Designing an antibody against a rhodanese-like protein

The target is a rhodanese-like domain-containing protein from an Alphaproteobacteria bacterium.

Target sequence: MTHISTLNTAESLPYAGDVRADDAWQFMKHHVCALIDVRTPKEWSSVGVVDTSDAQSTNILLSLLFDNGVSNPDFATQLAHHVPDKDMPLFFLCKIGGRSARAAALATEMGYHHAYNIAHGFEGIEDSAGLRGTINGWKAEGLPWNMVR

Starting antibody Fv, numbered sequentially along each chain: VH: EVQLQESGPSLVKPSQTLSLTCSVTGDSITSDFWSWIRKFPGNKLEYMGYILFNGDTAYHPSLKSRISITRDTSKNQYYLQLNSVTTEDTATYYCARAILDYWGQGTSVTVSS VL: DIVLTQSPATLSVTPGDSVSLSCRASQSVQLSLHWYQQKSHESPRLLIKYVSILHSGIPSRFSGSGSGTDFTLSINSVETEDFGMYFCQQNQFPPSTFGGGTKLEIK

The predicted pose of the binder on its target:
């Protein structure tokens, strides 16, 4: 099993760990894995999505919660469909890291051994001007992404 | 080493229910995801459905009204039930771990009057 | 449903030849494309997962390539044990689907 650096020990979390976005990206470029973007369809279309064209990772768009805050009842079965291999490294991504931590915990309960949360998510926290993508997260770290058309 | 073995009838009459058993050794069925696949005459494969670690199931949409996949964790077995069969259901039926790395030997089922 | 079209339907070769088998998806399946072999009277065997990752125990003469919609299984120097059916399978979009297969036979 190829190792990835985590920000926390697994003993303190109900999943394998929080990882920095750039560490996840370096792993994704060199190893077969899956990225699970658990944001809503509105977020995908209005904010953009990760560009995995130069990676060995799938990019799975699978909402944990719908726009109205209701849980996706098909999340577990759809995750299992996309990734039936419980040893596959999984990187969960959301806006700032909250929903994706919950998704990583759920995946761990399902039996996935390597469910990671991407710390700070796609957009990260707001700066002093109220803008995102400038302090932390996937966009702020200059990692590849595109607008969905 | 994981091993799977199908068992059940080789001949079923139209309109009856096909019932098959998959016996699993070398792994607990609650620690993985498990599937049923069938192969029709003419080499066409169909992924019928699967059962998760917690007992939840997902089925091929064309079969959803007549298929049931269940399990008995104390026997380490899972089951296929296909209702209202027709001659179109004649196939070799396989059980497999959901990542399709371990397959049973297959059981040939003919639906005929 | 995602349609996987395999070509050719039959490929006749002499042992020692190198061959390529094609699988084309009706829409992008990214890297969620896998290859299986089935010999006469046997169960399918996983050869390659996620386009190019050789499954444990599979000989290195097998390799896979492609992405998106066009995928290739290559066999370098076919051996007599390689004759049989080859199937591709996708699991990017439910339901999971298989291609119609390519028969590899002795010339």
């Amino acid at each position: 099993m190829t190792h990835i650096s985590t920000l926390n020990t697994a003993e303190s979390l109900p999943y394998a760990g929080d990882v920095r976005a750039d560490d996840a990206w370096q792993f994704m470029k060199h190893h077969v894995c899956a990225l699970i973007d658990v944001r809503t369809p509105k977020e995908w279309s209005s904010v953009g999505v990760v560009d995995t064209s130069d990676a060995q990772s799938t990019n799975i768009l699978l909402s944990l919660l719908f726009d109205n805050g209701v849980s996706n009842p098909d999340f577990a079965t759809q995750l299992a469909h996309h990734v039936p291999d419980k040893d596959m490294p999984l990187f969960f991504l959301c806006k700032i890291g909250g929903r994706s931590a919950r998704a990583a915990a759920l995946a761990t309960e399902m039996g996935y051994h390597h469910a990671y949360n991407i710390a700070h998510g796609f957009e990260g926290i707001e700066d002093s001007a109220g803008l995102r993508g400038t302090i932390n997260g996937w966009k702020a770290e200059g990692l590849p992404w595109n607008m969905v058309r | 080493e994981v091993q799977l073995q199908e068992s059940g009838p080789s001949l079923v009459k139209p309109s009856q229910t096909l019932s098959l058993t998959c016996s699993v050794t070398g792994d607990s069925i609650t620690s993985d995801f498990w599937s049923w696949i069938r192969k029709f005459p003419g080499n066409k494969l169909e992924y019928m459905g699967y059962i998760l670690f917690n007992g939840d199931t997902a089925y091929h949409p064309s079969l959803k009204s007549r298929i049931s996949i269940t399990r008995d964790t104390s026997k380490n077995q899972y089951y296929l039930q296909l209702n209202s069969v027709t001659t179109e259901d004649t196939a070799t039926y396989y059980c497999a771990r959901a990542i399709l790395d371990y397959w049973g030997q297959g059981t040939s089922v003919t639906v005929s009057s | 449903d995602i349609v996987l079209t395999q070509s050719p339907a039959t490929l006749s070769v002499t042992p020692g030849d190198s061959v390529s088998l094609s699988c084309r998806a009706s829409q992008s399946v990214q890297l969620s494309l896998h290859w299986y072999q089935q010999k006469s009277h046997e169960s399918p065997r996983l050869l390659i997962k996620y386009v190019s990752i050789l499954h444990s125990g599979i000989p290195s003469r097998f390799s896979g390539s492609g992405s998106g919609t066009d995928f290739t299984l290559s066999i370098n120097s076919v051996e007599t044990e390689d004759f049989g059916m080859y199937f591709c399978q996708q699991n990017q979009f439910p339901p999971s689907t298989f291609g119609g297969g390519t028969k590899l036979e002795i010339k």

All structures and changes in binding described here come from prediction, not from measurement.

The first candidate has glutamate in place of heavy-chain Asp32, aspartate in place of heavy-chain Tyr50 and tyrosine in place of light-chain Asn91. It underperforms badly in silico. Originally, Asp32 forms a salt bridge with target Lys86, Tyr50 hydrogen-bonds to the backbone of target Thr77, and Asn91 to that of target His81 and His82. The candidate cannot be placed reliably on the target, and no single replacement can be blamed.

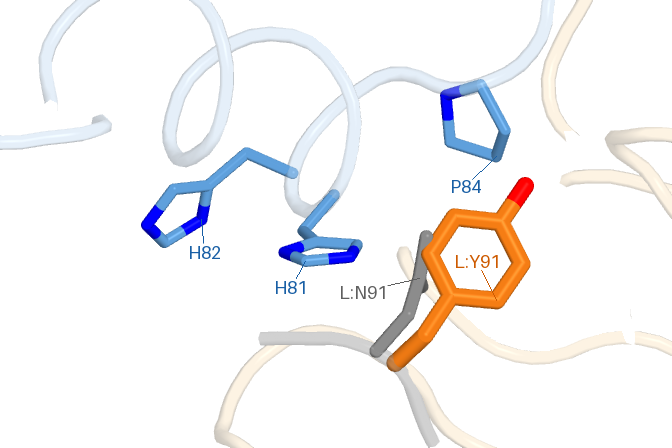
Tyrosine in place of light-chain Asn91 near target His81, His82 and Pro84, with the old side chain gray, the new one orange and target residues blue. Here and below, any dashes link polar atoms that lie close in one sampled model; only those that persist from model to model count as bonds in the text.

Next comes phenylalanine alone in place of light-chain Asn91, in CDR-L3. Predicted affinity decreases sharply. The main chain keeps its hydrogen bond to target His81, and the ring rests against target His82 and Pro84, but the amide's bonds to the target backbone disappear. Hydrophobic bulk seems a poor substitute for a small polar group here.

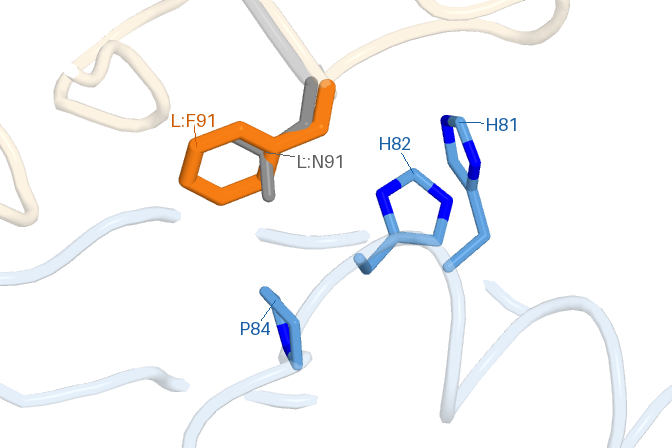
Phenylalanine in place of light-chain Asn91, with target His81, His82 and Pro84.

Tyrosine in place of heavy-chain Phe33 is combined with arginine in place of heavy-chain Tyr50 and isoleucine in place of light-chain Leu31. The modelled interface deteriorates severely. Phe33 ordinarily lies against target Ala80, Pro84 and Tyr112, Tyr50 against target His81, and Leu31 against target Gln56. With no trustworthy structure for the candidate, the cause remains unknown.

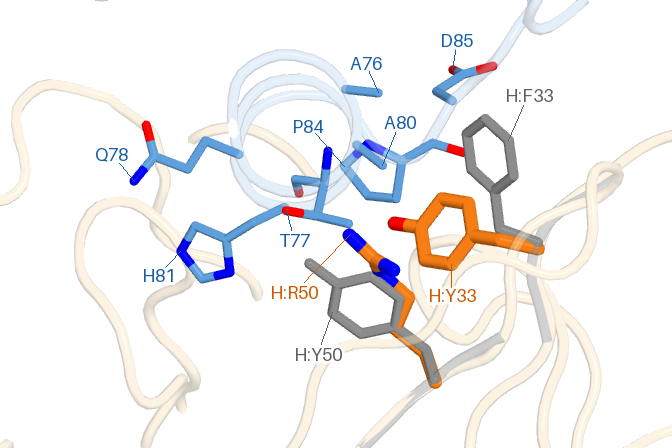
Tyrosine and arginine in place of heavy-chain Phe33 and Tyr50, overlaid on the earlier design's pose near target Thr77, Ala80, His81 and Pro84.

Another candidate carries alanine in place of heavy-chain Asp56, glutamate in place of light-chain Gln30 and glycine in place of light-chain Pro94. The combination is predicted to be very harmful. Asp56 only grazes target Thr77, whereas Gln30 hydrogen-bonds to the backbone of target Asn59 and Pro94 sits against target His81. Glycine might loosen CDR-L3, but the new binding geometry is too uncertain to tell.

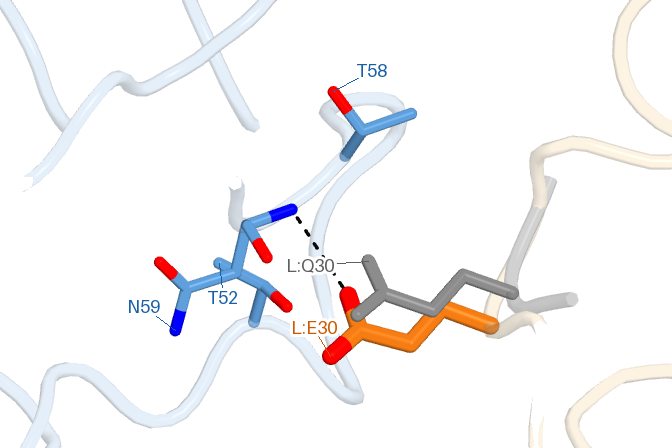
Glutamate in place of light-chain Gln30, with target Thr52, Thr58 and Asn59.

Asparagine in place of heavy-chain Asp32, in CDR-H1, is predicted to be harmless. The neutral amide gives up the salt bridge and most of the contact with target Lys86, while packing shifts elsewhere. The charge pair appears dispensable, but with no gain, the starting antibody remains the working design.

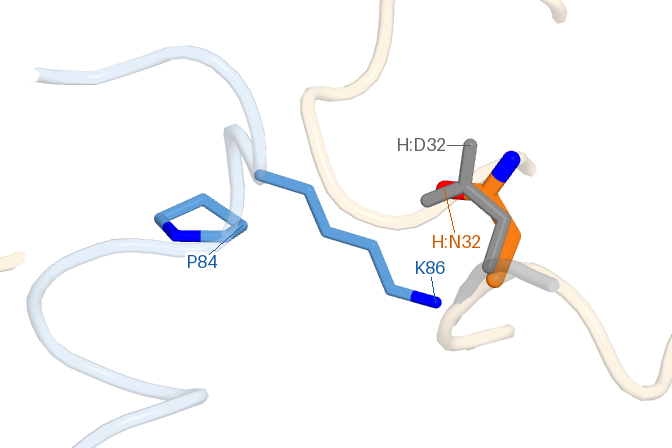
Asparagine in place of heavy-chain Asp32, with target Pro84 and Lys86.

With tryptophan in place of heavy-chain Tyr50, in CDR-H2, predicted affinity is about the same. The larger ring still leans on target His81 but loses the hydrogen bond to target Thr77. A new bond from light-chain Gln92 to the backbone of target Asn59 may compensate. The replacement is not kept.

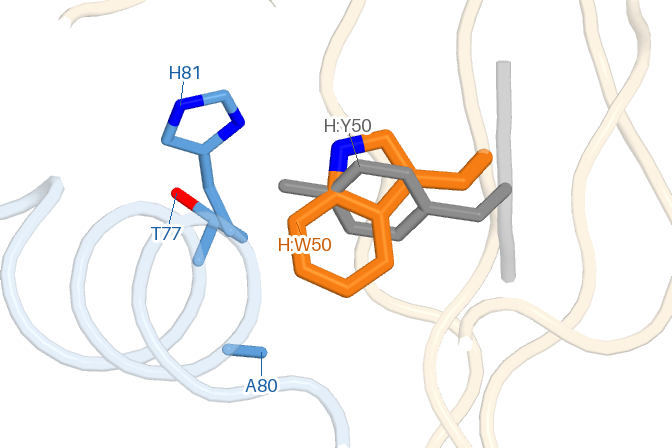
Tryptophan in place of heavy-chain Tyr50, with target Thr77, Ala80 and His81.

Threonine in place of the same heavy-chain Tyr50 outperforms the working design in silico. The short side chain makes no lasting contact with the target, and light-chain Asn91 loses its bonds to target His81, although light-chain Gln92 again reaches target Asn59. These contacts do not explain the gain. Thr50 enters the working design.

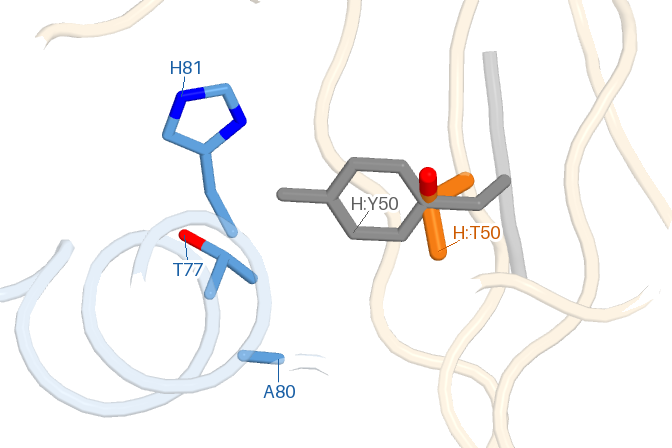
Threonine in place of heavy-chain Tyr50, with target Thr77, Ala80 and His81.

With lysine in place of heavy-chain Ile99, in CDR-H3, the modelled interface improves. Lysine preserves isoleucine's packing against Pro84 and Asp85 in a target loop and adds a salt bridge to Asp85. A long side chain with a polar tip probably suits this acidic neighbor better than a branched hydrocarbon does. Lys99 is carried forward.

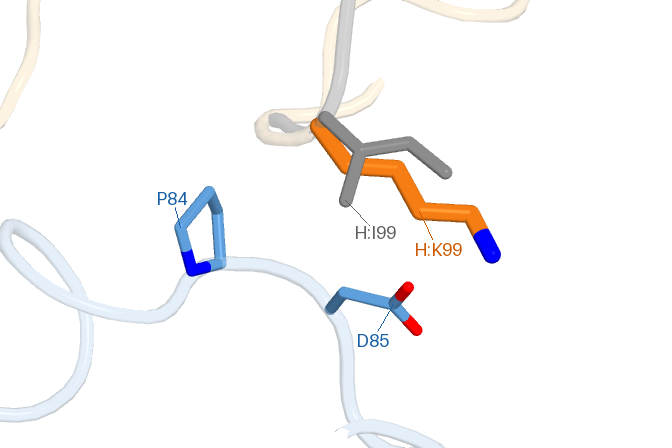
Lysine in place of heavy-chain Ile99, with target Pro84 and Asp85.

Methionine in place of light-chain Ile53, in CDR-L2, leaves predicted affinity essentially unchanged. Both side chains lie against target Val32, which seems content with either hydrophobic partner. The working design keeps isoleucine.

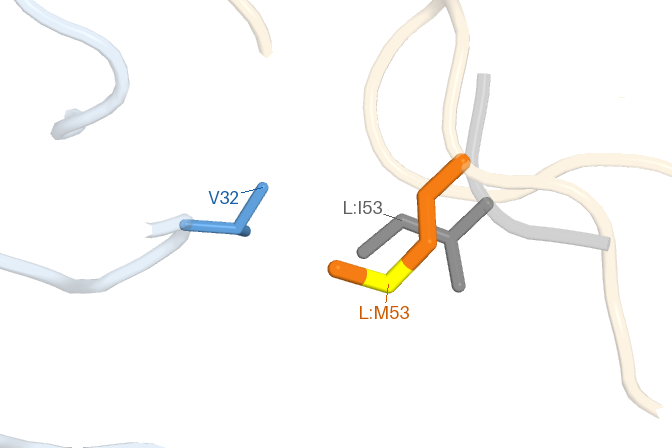
Methionine in place of light-chain Ile53, with target Val32.

The next candidate has tyrosine in place of heavy-chain Thr50, serine in place of heavy-chain Phe53 and tyrosine in place of light-chain Phe93. Predicted affinity increases. The restored Tyr50 bonds to the backbone of target Thr77 and packs against target Thr77 and His81, and light-chain Asn91 regains a bond to that histidine. Where Phe53 rested on target Met110, serine hydrogen-bonds to its backbone. Tyr93 just brushes target His81, whereas Phe93 had no consistent contact. The credit cannot be divided, and all three replacements join the working design.

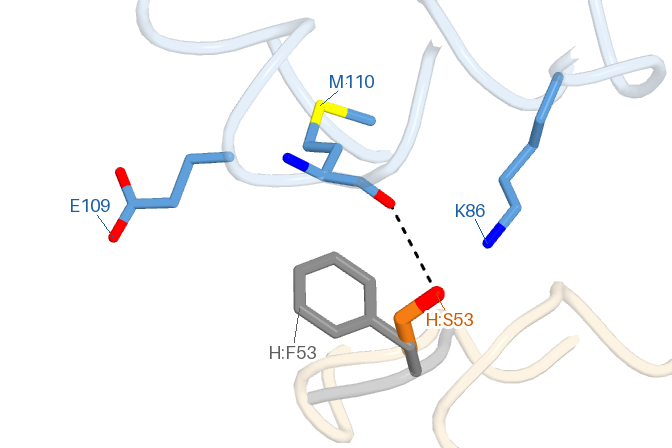
Serine in place of heavy-chain Phe53, with target Lys86, Glu109 and Met110.

Glycine in place of heavy-chain Lys99 is then tried with glutamate in place of light-chain Gln30 and phenylalanine in place of light-chain Tyr93. The modelled interface deteriorates greatly. Glycine abandons target Asp85 and scarcely reaches target Pro84. Glu30 keeps the bond to the backbone of target Asn59 but no longer packs against that residue, and position 93 stays marginal. Losing the side chain at 99 is a plausible cause, though it is not tested alone.

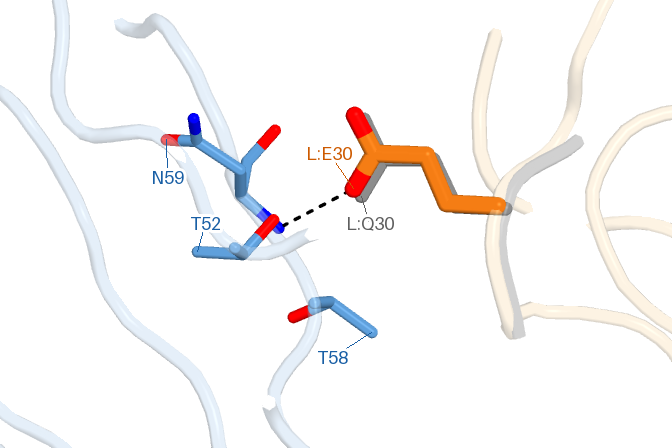
Glutamate in place of light-chain Gln30, with target Thr52, Thr58 and Asn59.

Asparagine in place of light-chain Ser96 performs about as well in silico as the working design. It turns a glancing contact with target His81 into real packing. Elsewhere, target Lys86 gains a hydrogen bond from heavy-chain Ser53 and loses packing from heavy-chain Asp32. The changes bring no net benefit, and serine stays.

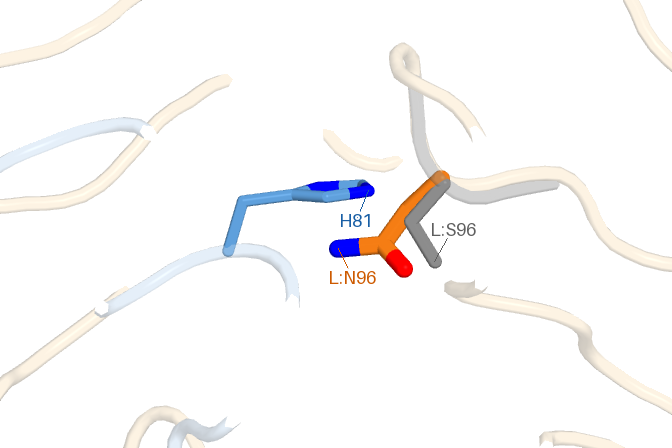
Asparagine in place of light-chain Ser96, with target His81.

Lysine in place of heavy-chain Asp32 is predicted to be strongly harmful. Aspartate lies against target Lys86, and with lysine no dependable complex emerges. Since neutral asparagine is tolerated, repulsion between the two lysines or crowding by the longer side chain is a likelier cause than loss of the acid. Asp32 remains.

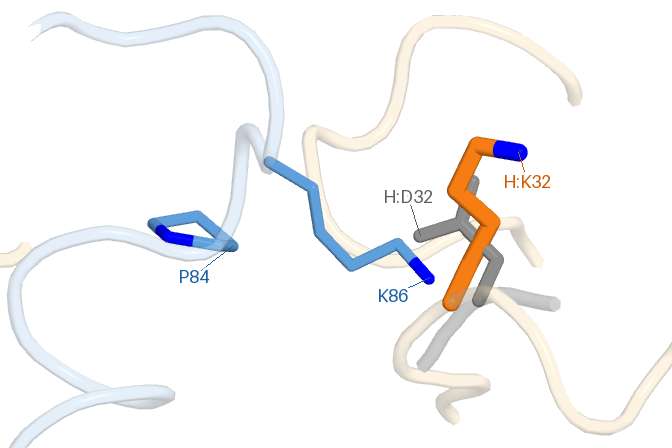
Lysine in place of heavy-chain Asp32, overlaid on the earlier design's pose near target Pro84 and Lys86.

Glutamate in place of light-chain Tyr93 is predicted to be harmless. Ring and carboxylate alike only skim target His81, which suggests that this position contributes little directly. Tyrosine is retained.

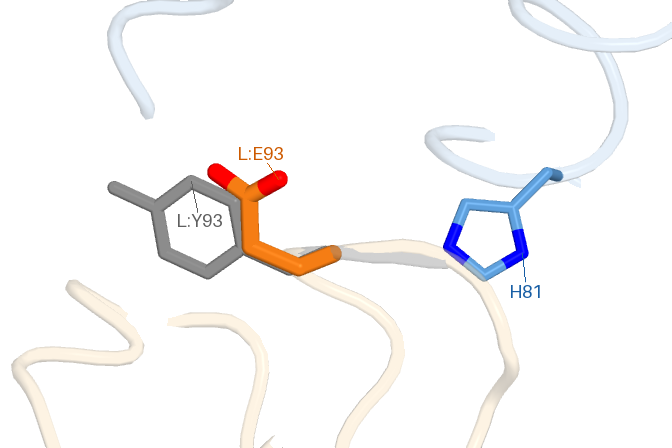
Glutamate in place of light-chain Tyr93, with target His81.

With glutamine in place of heavy-chain Lys99, predicted affinity holds steady. Packing against target Pro84 and Asp85 survives, but the salt bridge does not. Lysine's advantage over isoleucine may therefore owe more to length and polarity than to charge. The working design keeps lysine.

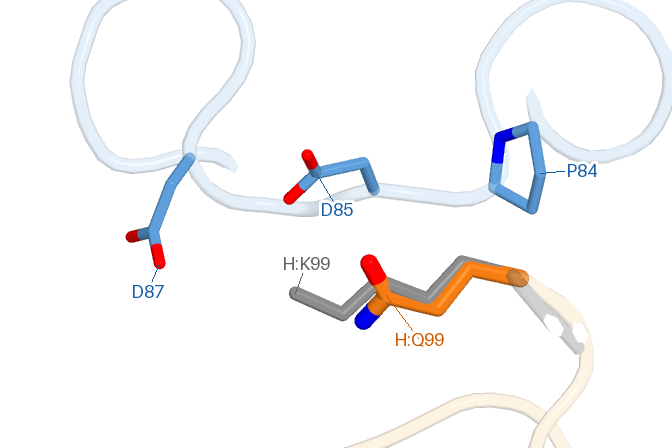
Glutamine in place of heavy-chain Lys99, with target Pro84, Asp85 and Asp87.

Arginine in place of light-chain Ser32, in CDR-L1, underperforms by a wide margin in silico. Serine hardly meets target Thr58, whereas arginine packs against target Thr58 and Ile60 and hydrogen-bonds to Thr58 and the backbone of target His82. Light-chain Gln30 meanwhile loses its packing on target Asn59. The added contacts do not account for the outcome; burying a large charged group may cost more than they return. Serine stays.

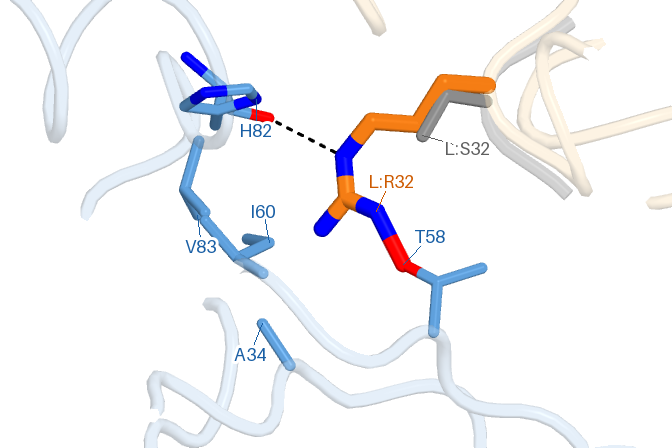
Arginine in place of light-chain Ser32, with target Thr58, Ile60 and His82.

The best design overall is the working design, with serine in place of heavy-chain Phe53, lysine in place of heavy-chain Ile99 and tyrosine in place of light-chain Phe93. Heavy-chain position 50 is back to its original tyrosine. The complex is modelled with confidence, and the design far outperforms the starting antibody in silico.

Final sequence: VH: EVQLQESGPSLVKPSQTLSLTCSVTGDSITSDFWSWIRKFPGNKLEYMGYILSNGDTAYHPSLKSRISITRDTSKNQYYLQLNSVTTEDTATYYCARAKLDYWGQGTSVTVSS VL: DIVLTQSPATLSVTPGDSVSLSCRASQSVQLSLHWYQQKSHESPRLLIKYVSILHSGIPSRFSGSGSGTDFTLSINSVETEDFGMYFCQQNQYPPSTFGGGTKLEIK

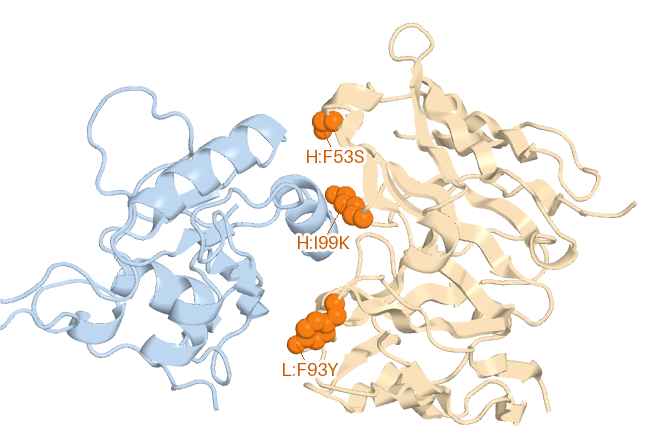
The whole final complex, with the target pale blue, the antibody pale orange and the side chains that differ from the start as orange spheres.

The predictions favor a binder that covers the target's helical stretch from Ala76 to His82 and the following loop through Lys86. In the heavy chain, Phe33 and Leu52 supply hydrophobic packing around target Ala80, and position 99 does best with a long polar side chain, lysine or glutamine, against target Pro84 and Asp85. Heavy-chain position 32 takes aspartate or asparagine beside target Lys86. Heavy-chain position 50 accepts tyrosine, tryptophan or threonine, and Ser53 bonds to the backbone of target Met110, though its benefit is seen only alongside other replacements.

In the light chain, the predictions favor the small amide of Asn91 against the backbone of target His81 and His82, a small residue at 32, and isoleucine or methionine at 53 against target Val32. Light-chain Gln30 holds the backbone of target Asn59, while positions 93 and 96 allow some variation. The replacements to avoid are an aromatic ring at light-chain 91, arginine at light-chain 32, lysine at heavy-chain 32 and, less certainly, glycine at heavy-chain 99.